Fitting a nanobody to a charged, loop-lined site on a substrate-binding protein

One glutamate, on a loop of the target, draws five different residues of the nanobody studied here. It belongs to an ABC transporter substrate-binding protein from an Actinomycetota bacterium; the sequence may be one domain of a longer protein. Such proteins capture a ligand and hand it to a membrane transporter. Every structure and every binding outcome below is computed, not measured in a laboratory.

Target sequence: MKAKIAAIVRTSRSRADGLSVYHELSPDFYSASTKSFVGKVYAALGLENIADAADSAGTGFPQLSAEYIVAAGPDLIVLADTVCCGQKPSTVASRPGWDRISAVRTGSIVRIHDSIASRWGPRLVSFFRAMSAALARL

Starting nanobody sequence: EVQLVESGGGQVETGGSLRLSCQASGSISGLSMLAWFRQRPGKEREFVATIYLRRGRLTYGSSVKGRFTISRDNAKSTVYLQMNSLKPEDTAVYYCYASRYGNTSWGQGTQVTVSS

In silico complex, binder last:
Amino acid sequence: MKAKIAAIVRTSRSRADGLSVYHELSPDFYSASTKSFVGKVYAALGLENIADAADSAGTGFPQLSAEYIVAAGPDLIVLADTVCCGQKPSTVASRPGWDRISAVRTGSIVRIHDSIASRWGPRLVSFFRAMSAALARL
Amino acid sequence: EVQLVESGGGQVETGGSLRLSCQASGSISGLSMLAWFRQRPGKEREFVATIYLRRGRLTYGSSVKGRFTISRDNAKSTVYLQMNSLKPEDTAVYYCYASRYGNTSWGQGTQVTVSS
């Protein structure tokens, strides 16, 4: 599984390089920075993780403000709060000001079940294949 | 890890202008993004402006959009923040931030004081 993800990273890095990502853990904007397991893979893809600037405490899981997320304008949004908390592309787009975010305008919103983001496994491989497909359309 | 040193802070009257500089140790061509943040008295650190270096995309916080401009000079390994139409609310310590794919660095900050 680790080797398969590394192969996806190698083939996708040129498309991802210079784009930004927001990983949403909850509707109150807890996120996963580069210090988290999944955040390390985003960094290997060459994505800029908007949560990193908010993670001065180094927890890996800072809470962001909606104002910051909108202003940062991520190119890709990953929703890890679909099952627990009912978040989906339409709910994200209806948030005040979020329709201006690049990822929302381009439909570059990828879903991940929260149980697969913490370990190597075939569902994580499938997630990164979905991300690679989303990055190819950007 | 890149080291960042801010300069250009100081006192200025309302309506005035100031240009902040951030000197990076070594080339900025290997970085993926550069940004300015600020911390106003009694407030949390807040986003001011970003330049995404690979694609040249600029973003700004809503309170500074139209008044502040981020730019860079690769030959001097320097990022700038041009601040125009300054208000007392812009009084803050301004921090330079750099990232290379999750390898992040902060400057020590430079004080900007806008008097009425």
């Amino acid at each position: 599984m680790k080797a398969k993800i590394a192969a996806i990273v190698r083939t996708s890095r040129s498309r991802a390089d210079g784009l930004s990502v927001y990983h949403e853990l909850s509707p109150d904007f807890y996120s996963a920075s580069t210090k988290s397991f999944v955040g390390k893979v985003y960094a290997a893809l060459g994505l800029e993780n908007i949560a990193d600037a908010a993670d001065s405490a180094g927890t890996g899981f800072p809470q962001l403000s909606a104002e910051y997320i909108v202003a940062a304008g991520p190119d890709l949004i990953v929703l890890a709060d679909t099952v627990c908390c009912g978040q989906k592309p339409s709910t994200v787009a209806s948030r005040p000001g979020w329709d201006r975010i690049s990822a929302v305008r381009t439909g570059s919103i990828v879903r991940i079940h929260d149980s697969i983001a913490s370990r190597w496994g075939p569902r994580l491989v499938s997630f990164f294949r979905a991300m690679s497909a989303a990055l190819a359309r950007l | 890890e890149v080291q960042l040193v801010e300069s250009g802070g100081g006192q200025v009257e309302t309506g005035g202008s100031l240009r902040l500089s951030c000197q990076a140790s070594g080339s900025i061509s290997g970085l993926s993004m550069l940004a300015w943040f600020r911390q106003r008295p009694g407030k949390e650190r807040e986003f001011v402006a970003t330049i995404y270096l690979r694609r040249g995309r600029l973003t700004y916080g809503s309170s500074v959009k139209g008044r502040f401009t981020i730019s860079r000079d690769n030959a001097k390994s320097t990022v700038y923040l041009q601040m125009n139409s300054l208000k007392p609310e812009d009084t803050a310590v301004y921090y330079c931030y750099a990232s290379r794919y999750g390898n992040t660095s902060w400057g020590q900050g430079t004080q900007v004081t806008v008097s009425s």

That glutamate is E48. In the starting model it meets the binder's S32, M33, Y52, S99 and Y101. Nearby, target D17 pairs with binder R54, and target D75 with binder R57. Between these acids lie small, greasy residues, A53 and A71 among them, and the target also has positive charges of its own, such as R13. Each step below makes one or more substitutions in the current best design, called the parent.

The first step is S32R/T59Y. In the parent, S32, in CDR1, hydrogen-bonds to target E48 and rests against it. T59, at the end of CDR2, hydrogen-bonds to the backbone of target A71. Does the S32R/T59Y variant retain less predicted affinity for the target than the parent?

Result: Yes, it is predicted to retain far less. The model finds no binding arrangement it can trust, so there are no new contacts to interpret. A likely reason is bulk, since both small side chains become large ones, but the step can't say which matters more. The parent is unchanged.

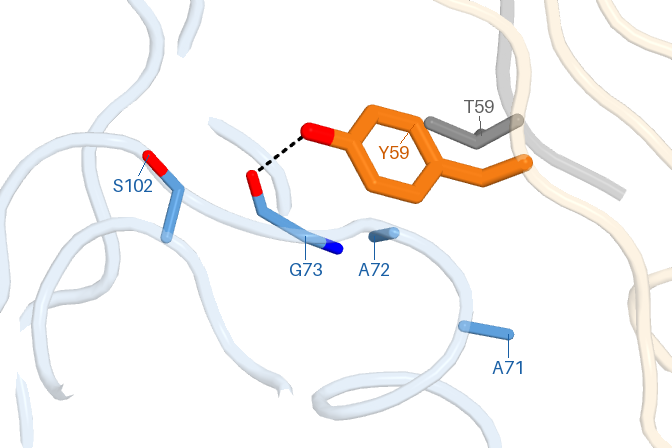
Close-up of T59Y, with the old side chain gray, the new one orange, and target residues A71, A72, G73 and S102 blue. In every panel, a dashed line is a polar contact in that particular model; some don't hold up in repeat predictions, and the text doesn't count them.

The next step is R54K/Y101A. R54, in CDR2, forms a salt bridge with target D17 and lies against D17 and G18. Y101, in CDR3, hydrogen-bonds to D17 and sits against G46, while its backbone hydrogen-bonds to E48. What is the net effect on predicted binding when the parent is altered this way?

Result: A net gain in predicted binding. K54 now hydrogen-bonds to the backbone of target S14 and D17, and A101 nestles against A43 and G46. Binder R55 loses its hydrogen bonds to the backbone of R15 and D17, so the gain has a cost. Small, nonpolar alanine probably suits its new neighbors, though the two substitutions share the credit. K54 and A101 join the parent.

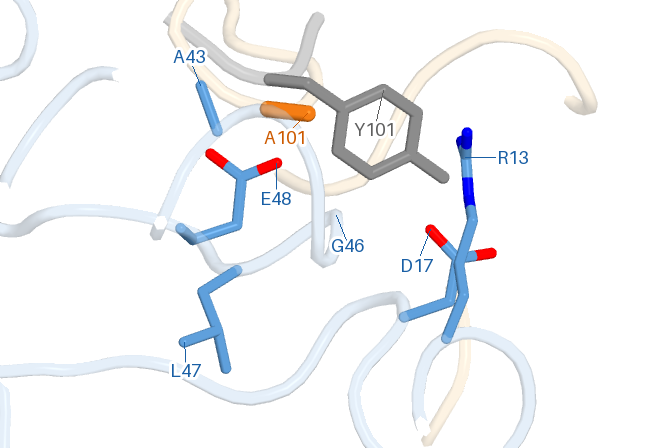
Close-up of Y101A, with target residues R13, D17, A43, G46, L47 and E48.

Now Y97V/T104N, both in CDR3. The ring of Y97 lies against target A53, while T104 has only slight contact with D52. Is predicted binding to the target preserved, improved, or reduced?

Result: Greatly reduced, by prediction. Again no trustworthy arrangement emerges. Valine has no aromatic ring to cover A53, which may be the main problem, but T104N can't be cleared. The parent stays as it was.

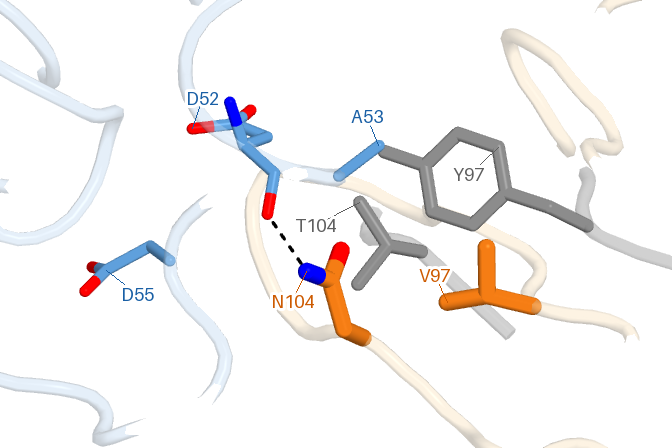
Close-up of Y97V and T104N, with target residues D52, A53 and D55.

Next comes K54Y/R55Y, side by side in CDR2. K54 hydrogen-bonds to the backbone of target S14 and D17 and lies against G18; R55 rests on L19. Tell me if K54Y/R55Y compromises predicted binding.

Result: Yes, the predicted loss is large. Y54 settles against G18 and L19, but Y55 has little contact with anything. The pair swaps two positive charges for neutral rings, and losing the charge at 54, close to acidic D17, is a plausible cause. Both substitutions are dropped.

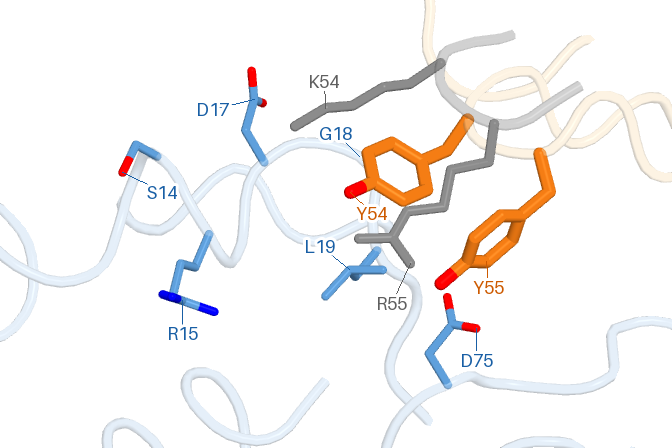
Close-up of K54Y and R55Y, with target residues S14, R15, D17, G18, L19 and D75.

The step after that is S32G/R57K/A101G. S32 rests against target E48, R57 hydrogen-bonds to the backbone of A72 and G73, and A101 sits against A43 and G46. In the computational model, does this trio tighten or loosen the complex?

Result: It tightens the modelled complex. K57 keeps its hydrogen bond to the backbone of G73 and adds a salt bridge with D75 and a hydrogen bond to S102. G32 has little contact left, and G101 gives up its packing while its backbone hydrogen-bonds to E48. Elsewhere K54 now forms a salt bridge with D17. The new charge pairing at D75 probably helps, but the three substitutions can't be separated. All three join the parent.

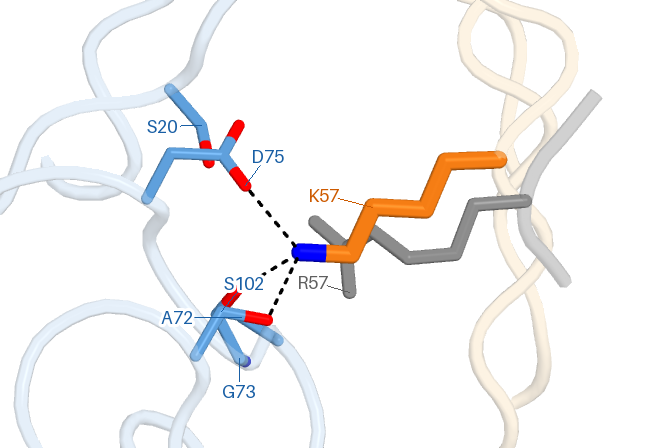
Close-up of R57K, with target residues S20, A72, G73, D75 and S102.

Then R55L/Y97F. R55 now hydrogen-bonds to the backbone of target R15 and D17 and rests on L19. Y97 hydrogen-bonds to the backbone of A53 and lies against it. Does the variant hold less predicted affinity than the parent?

Result: Yes, it is predicted to hold less. L55 lies against G18 and L19, and F97 still covers A53, but neither side chain can form the hydrogen bonds of the one it replaces. That shared loss of polarity is the likely reason. Hydrogen bonds from S99 and the backbone of G101 to E48 vanish too. The parent stands.

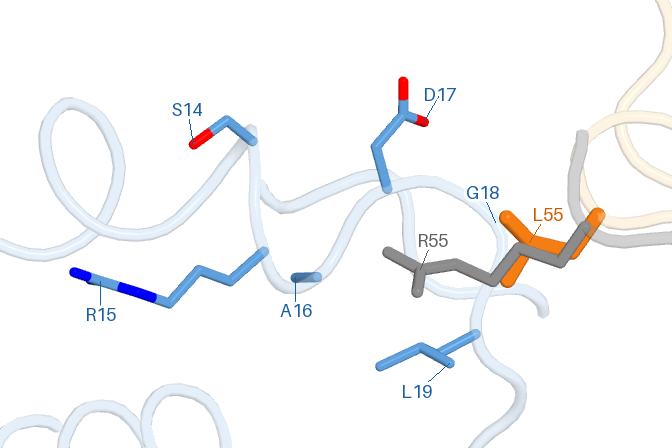
Close-up of R55L, with target residues S14, R15, A16, D17, G18 and L19.

Y52F/K54R follows. Y52, in CDR2, lies against target S20 and E48, and K54 forms a salt bridge with D17. What does this do to predicted binding, on balance?

Result: Essentially nothing; predicted binding is about the same. F52 keeps both of Y52's contacts, and R54 keeps the salt bridge while touching G18. Both substitutions are conservative, one retaining the ring and the other the charge, which fits the flat outcome. With no gain, neither is carried forward.

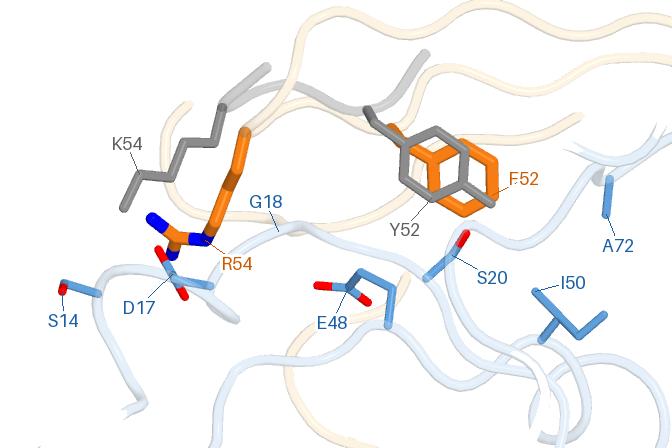
Close-up of Y52F and K54R, with target residues S14, D17, G18, S20, E48, I50 and A72.

Next is G101K/G102A, in the middle of CDR3. The backbone of G101 hydrogen-bonds to target E48, and G102 makes slight contact with T34 and D52. Is predicted binding preserved, improved, or reduced?

Result: Reduced, and by a wide margin in the prediction. K101 loses the backbone hydrogen bond and ends up near target R13, while A102 gains little. Two positive charges close together should repel, a probable part of the damage, though G102A may contribute. The parent keeps both glycines.

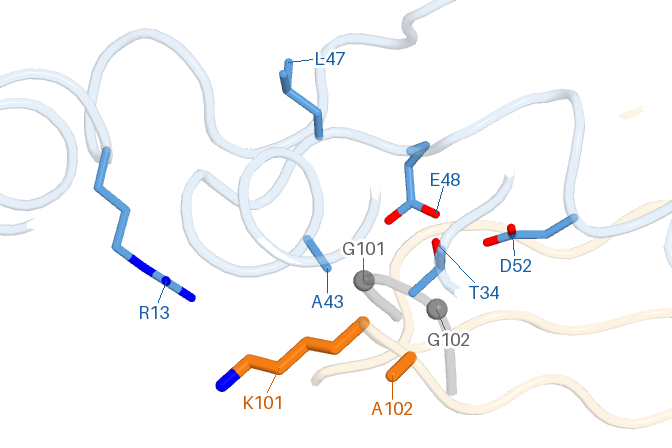
Close-up of G101K and G102A, with target residues R13, T34, A43, L47, E48 and D52.

The following step is Y52P/T59I. Y52 lies against target S20 and E48, and T59 hydrogen-bonds to the backbone of A71. Tell me if this pair compromises predicted binding.

Result: Yes, severely, according to the model, which offers no dependable arrangement. Proline lacks the aromatic ring, and isoleucine's side chain can't hydrogen-bond as threonine's does. Either loss could matter. The parent is kept.

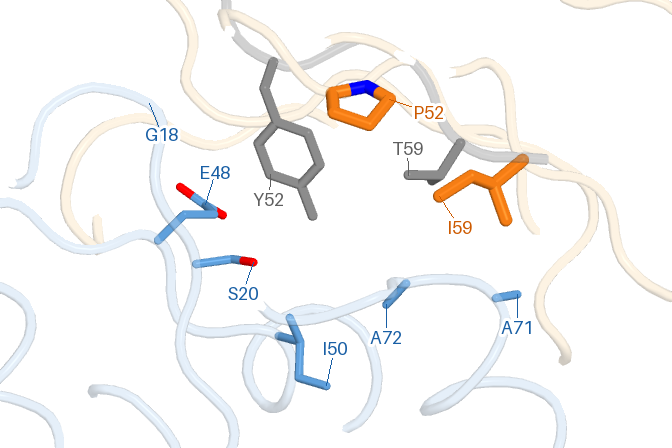
Close-up of Y52P and T59I, with target residues G18, S20, E48, I50, A71 and A72.

Now Y52F/Y97M. Y52 again starts against target S20 and E48; Y97 hydrogen-bonds to the backbone of A53 and covers it. Does the modelled complex tighten or loosen?

Result: It loosens markedly in the model. F52 keeps its contacts and M97 still touches A53, but without the hydrogen bond. S99 also loses its hydrogen bond to E48, and K57 its bond to S102. Because Y52F sits in an earlier variant predicted to match its parent, suspicion falls on Y97M: methionine has neither ring nor hydroxyl. The parent is unchanged.

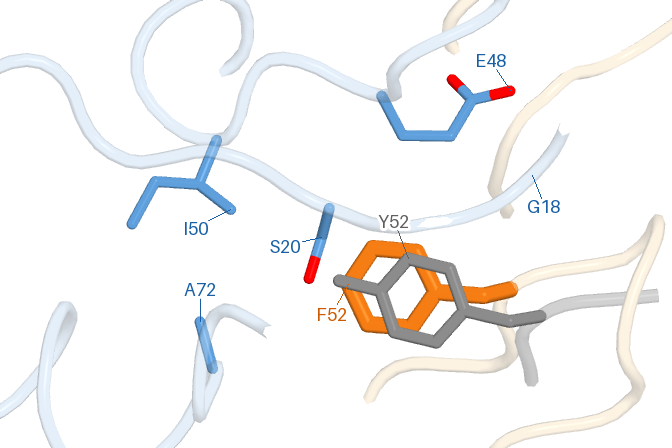
Close-up of Y52F, with target residues G18, S20, E48, I50 and A72.

G30R/G101A comes next. G30, in CDR1, has no lasting contact with the target, and the backbone of G101 hydrogen-bonds to E48. Does the variant retain less predicted affinity than the parent?

Result: No, it is predicted to hold more. A101 keeps the backbone hydrogen bond and also sits against A43 and G46, a small nonpolar contact that probably helps. R30 still has no lasting contact, so the model's contacts don't show what it adds, if anything. Both substitutions join the parent.

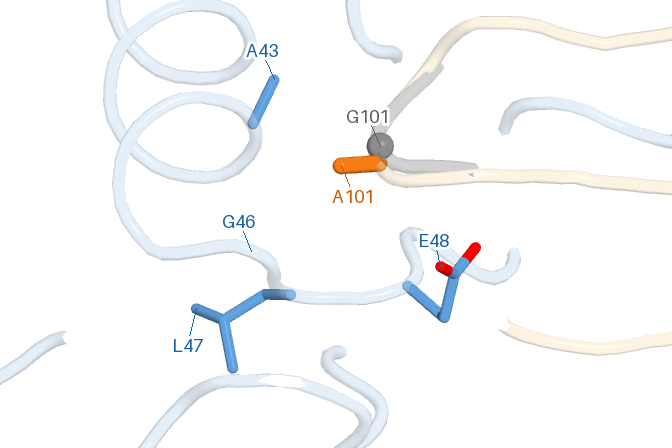
Close-up of G101A, with target residues A43, G46, L47 and E48.

Then R55Q/S99N. R55 hydrogen-bonds to the backbone of target R15 and D17 and rests on L19; S99, in CDR3, hydrogen-bonds to E48. What is the net effect on predicted binding?

Result: A net loss in predicted binding. Q55 stays on L19 but hydrogen-bonds to the backbone of G18 instead, and N99 turns from E48 to D52. Hydrogen bonds are exchanged rather than simply lost, and the shorter, neutral Q55 is probably a poorer stand-in for arginine. The share due to S99N is unclear. The parent remains.

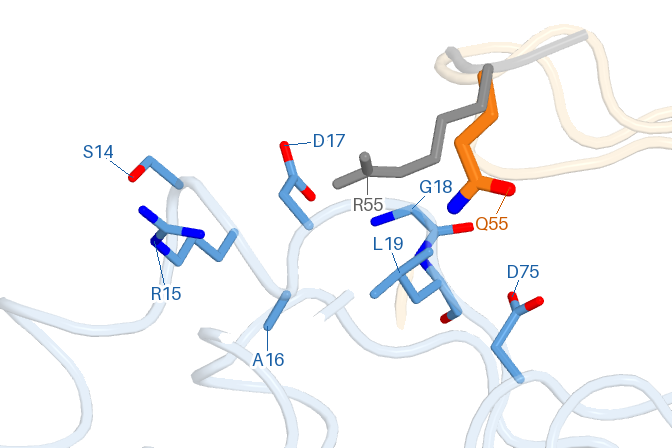
Close-up of R55Q, with target residues S14, R15, A16, D17, G18, L19 and D75.

K54G/R55K returns to the same stretch of CDR2. K54 forms its salt bridge with target D17, and R55 holds the backbone of R15 and D17 and touches L19. Is predicted binding preserved, improved, or reduced?

Result: Strongly reduced in the prediction. G54 is left with only faint contact, and K55 keeps L19 but not the backbone hydrogen bonds. Glycine has no charged side chain to pair with D17, the likeliest reason, with R55K possibly adding to it. Neither substitution is kept.

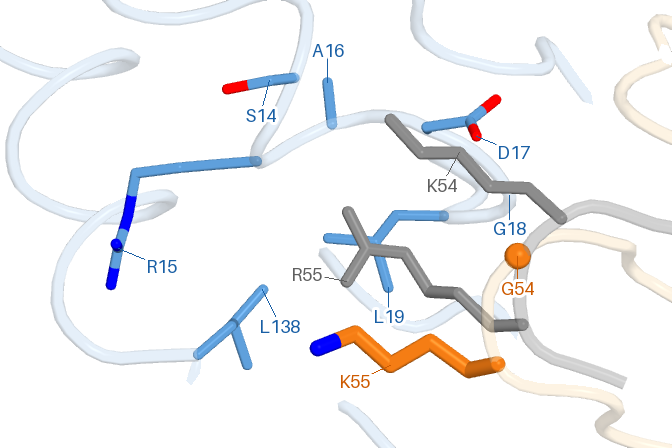
Close-up of K54G and R55K, with target residues S14, R15, A16, D17, G18, L19 and L138.

The next trio is L31M/A101G/T104I. L31 has no lasting target contact, A101 sits against A43 and G46 with its backbone bonded to E48, and T104 has slight contact with D52. Tell me if the trio compromises predicted binding.

Result: Yes, predicted binding is weaker. G101 keeps the backbone hydrogen bond but loses the packing, while M31 and I104 gain nothing clear. K54 also gives up its salt bridge with D17. The lost alanine contact is a reasonable suspect, though not an isolated one. The parent retains L31, A101 and T104.

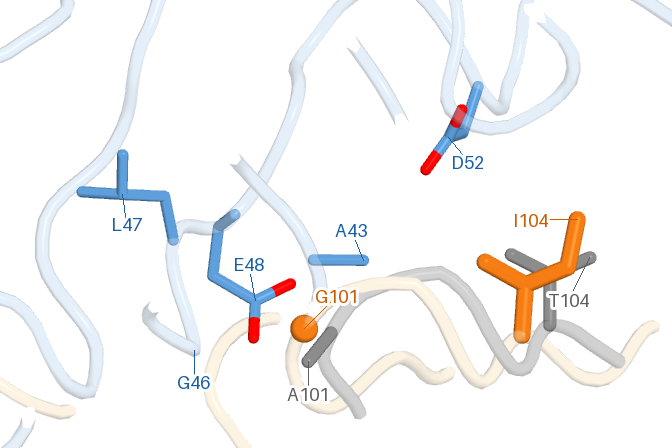
Close-up of A101G and T104I, with target residues A43, G46, L47, E48 and D52.

S99N/G102Q is next. S99 hydrogen-bonds to target E48, and G102 brushes T34 and D52. Does the modelled complex tighten or loosen?

Result: It loosens greatly in the model. N99 again bonds to D52 rather than E48, and Q102 lies against T34 and A43. Meanwhile A101 loses both G46 and its backbone hydrogen bond to E48. The bulk of Q102 may push the loop out of place, but S99N could share the blame. The parent holds.

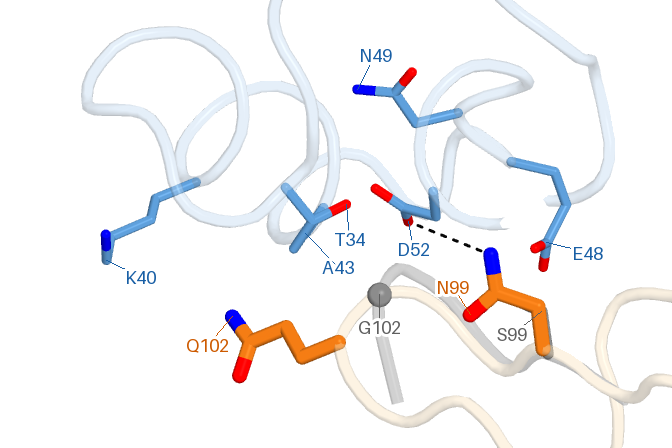
Close-up of S99N and G102Q, with target residues T34, K40, A43, E48, N49 and D52.

G32N/K54N/R100S touches three places. G32 has slight contact with target E48, K54 forms a salt bridge with D17, and R100, in CDR3, also pairs with D17 despite lying near like-charged R13. Does this variant retain less predicted affinity than the parent?

Result: Yes, far less by prediction. N32 now lies against G18 and E48, and N54 against G18, but S100 does little. Two positive charges that paired with D17 are gone, the probable main loss, although G32N can't be ruled out. The parent is again unchanged.

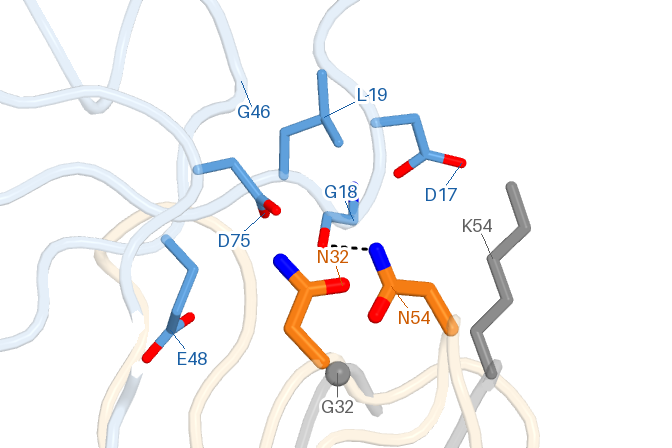
Close-up of K54N and G32N, the old binder laid onto the new pose, with target residues D17, G18, L19, G46, E48 and D75.

The overall best is therefore the design from the G30R/G101A step. Relative to the start it carries G30R, S32G, R54K, R57K and Y101A, and its predicted gain in binding is large.

Final nanobody sequence: EVQLVESGGGQVETGGSLRLSCQASGSISRLGMLAWFRQRPGKEREFVATIYLKRGKLTYGSSVKGRFTISRDNAKSTVYLQMNSLKPEDTAVYYCYASRAGNTSWGQGTQVTVSS

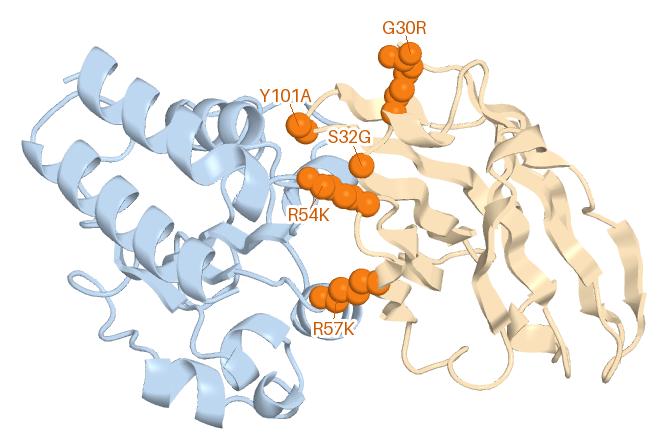
The whole final complex, with the target pale blue, the binder pale orange, and the side chains that differ from the start shown as orange spheres.

What does this target want from a binder? The predictions favor positive charge facing its acids. Position 54 should carry lysine or arginine for D17; tyrosine, glycine and asparagine all accompany large predicted losses. R100 appears to support the same acid, and K57 suits D75, though neither is tested alone. At 55, arginine is the safest choice, since tyrosine, leucine, glutamine and lysine all appear in weaker variants, always in company.

Position 97 favors tyrosine, whose ring and hydrogen bond both serve A53; valine, methionine and even phenylalanine accompany losses. Position 52 seems to need an aromatic ring more than a hydroxyl. T59 is best left alone, as is S99, which reaches E48. F37, F47 and W106 cover A53, Y68 and A71 in the model but are never varied here.

Near E48 and A43, small is favored: alanine at 101, and glycine at 32 and 102. Avoid bulk at these three positions, and avoid new positive charge near R13. The benefit of R30, if there is one, remains unexplained.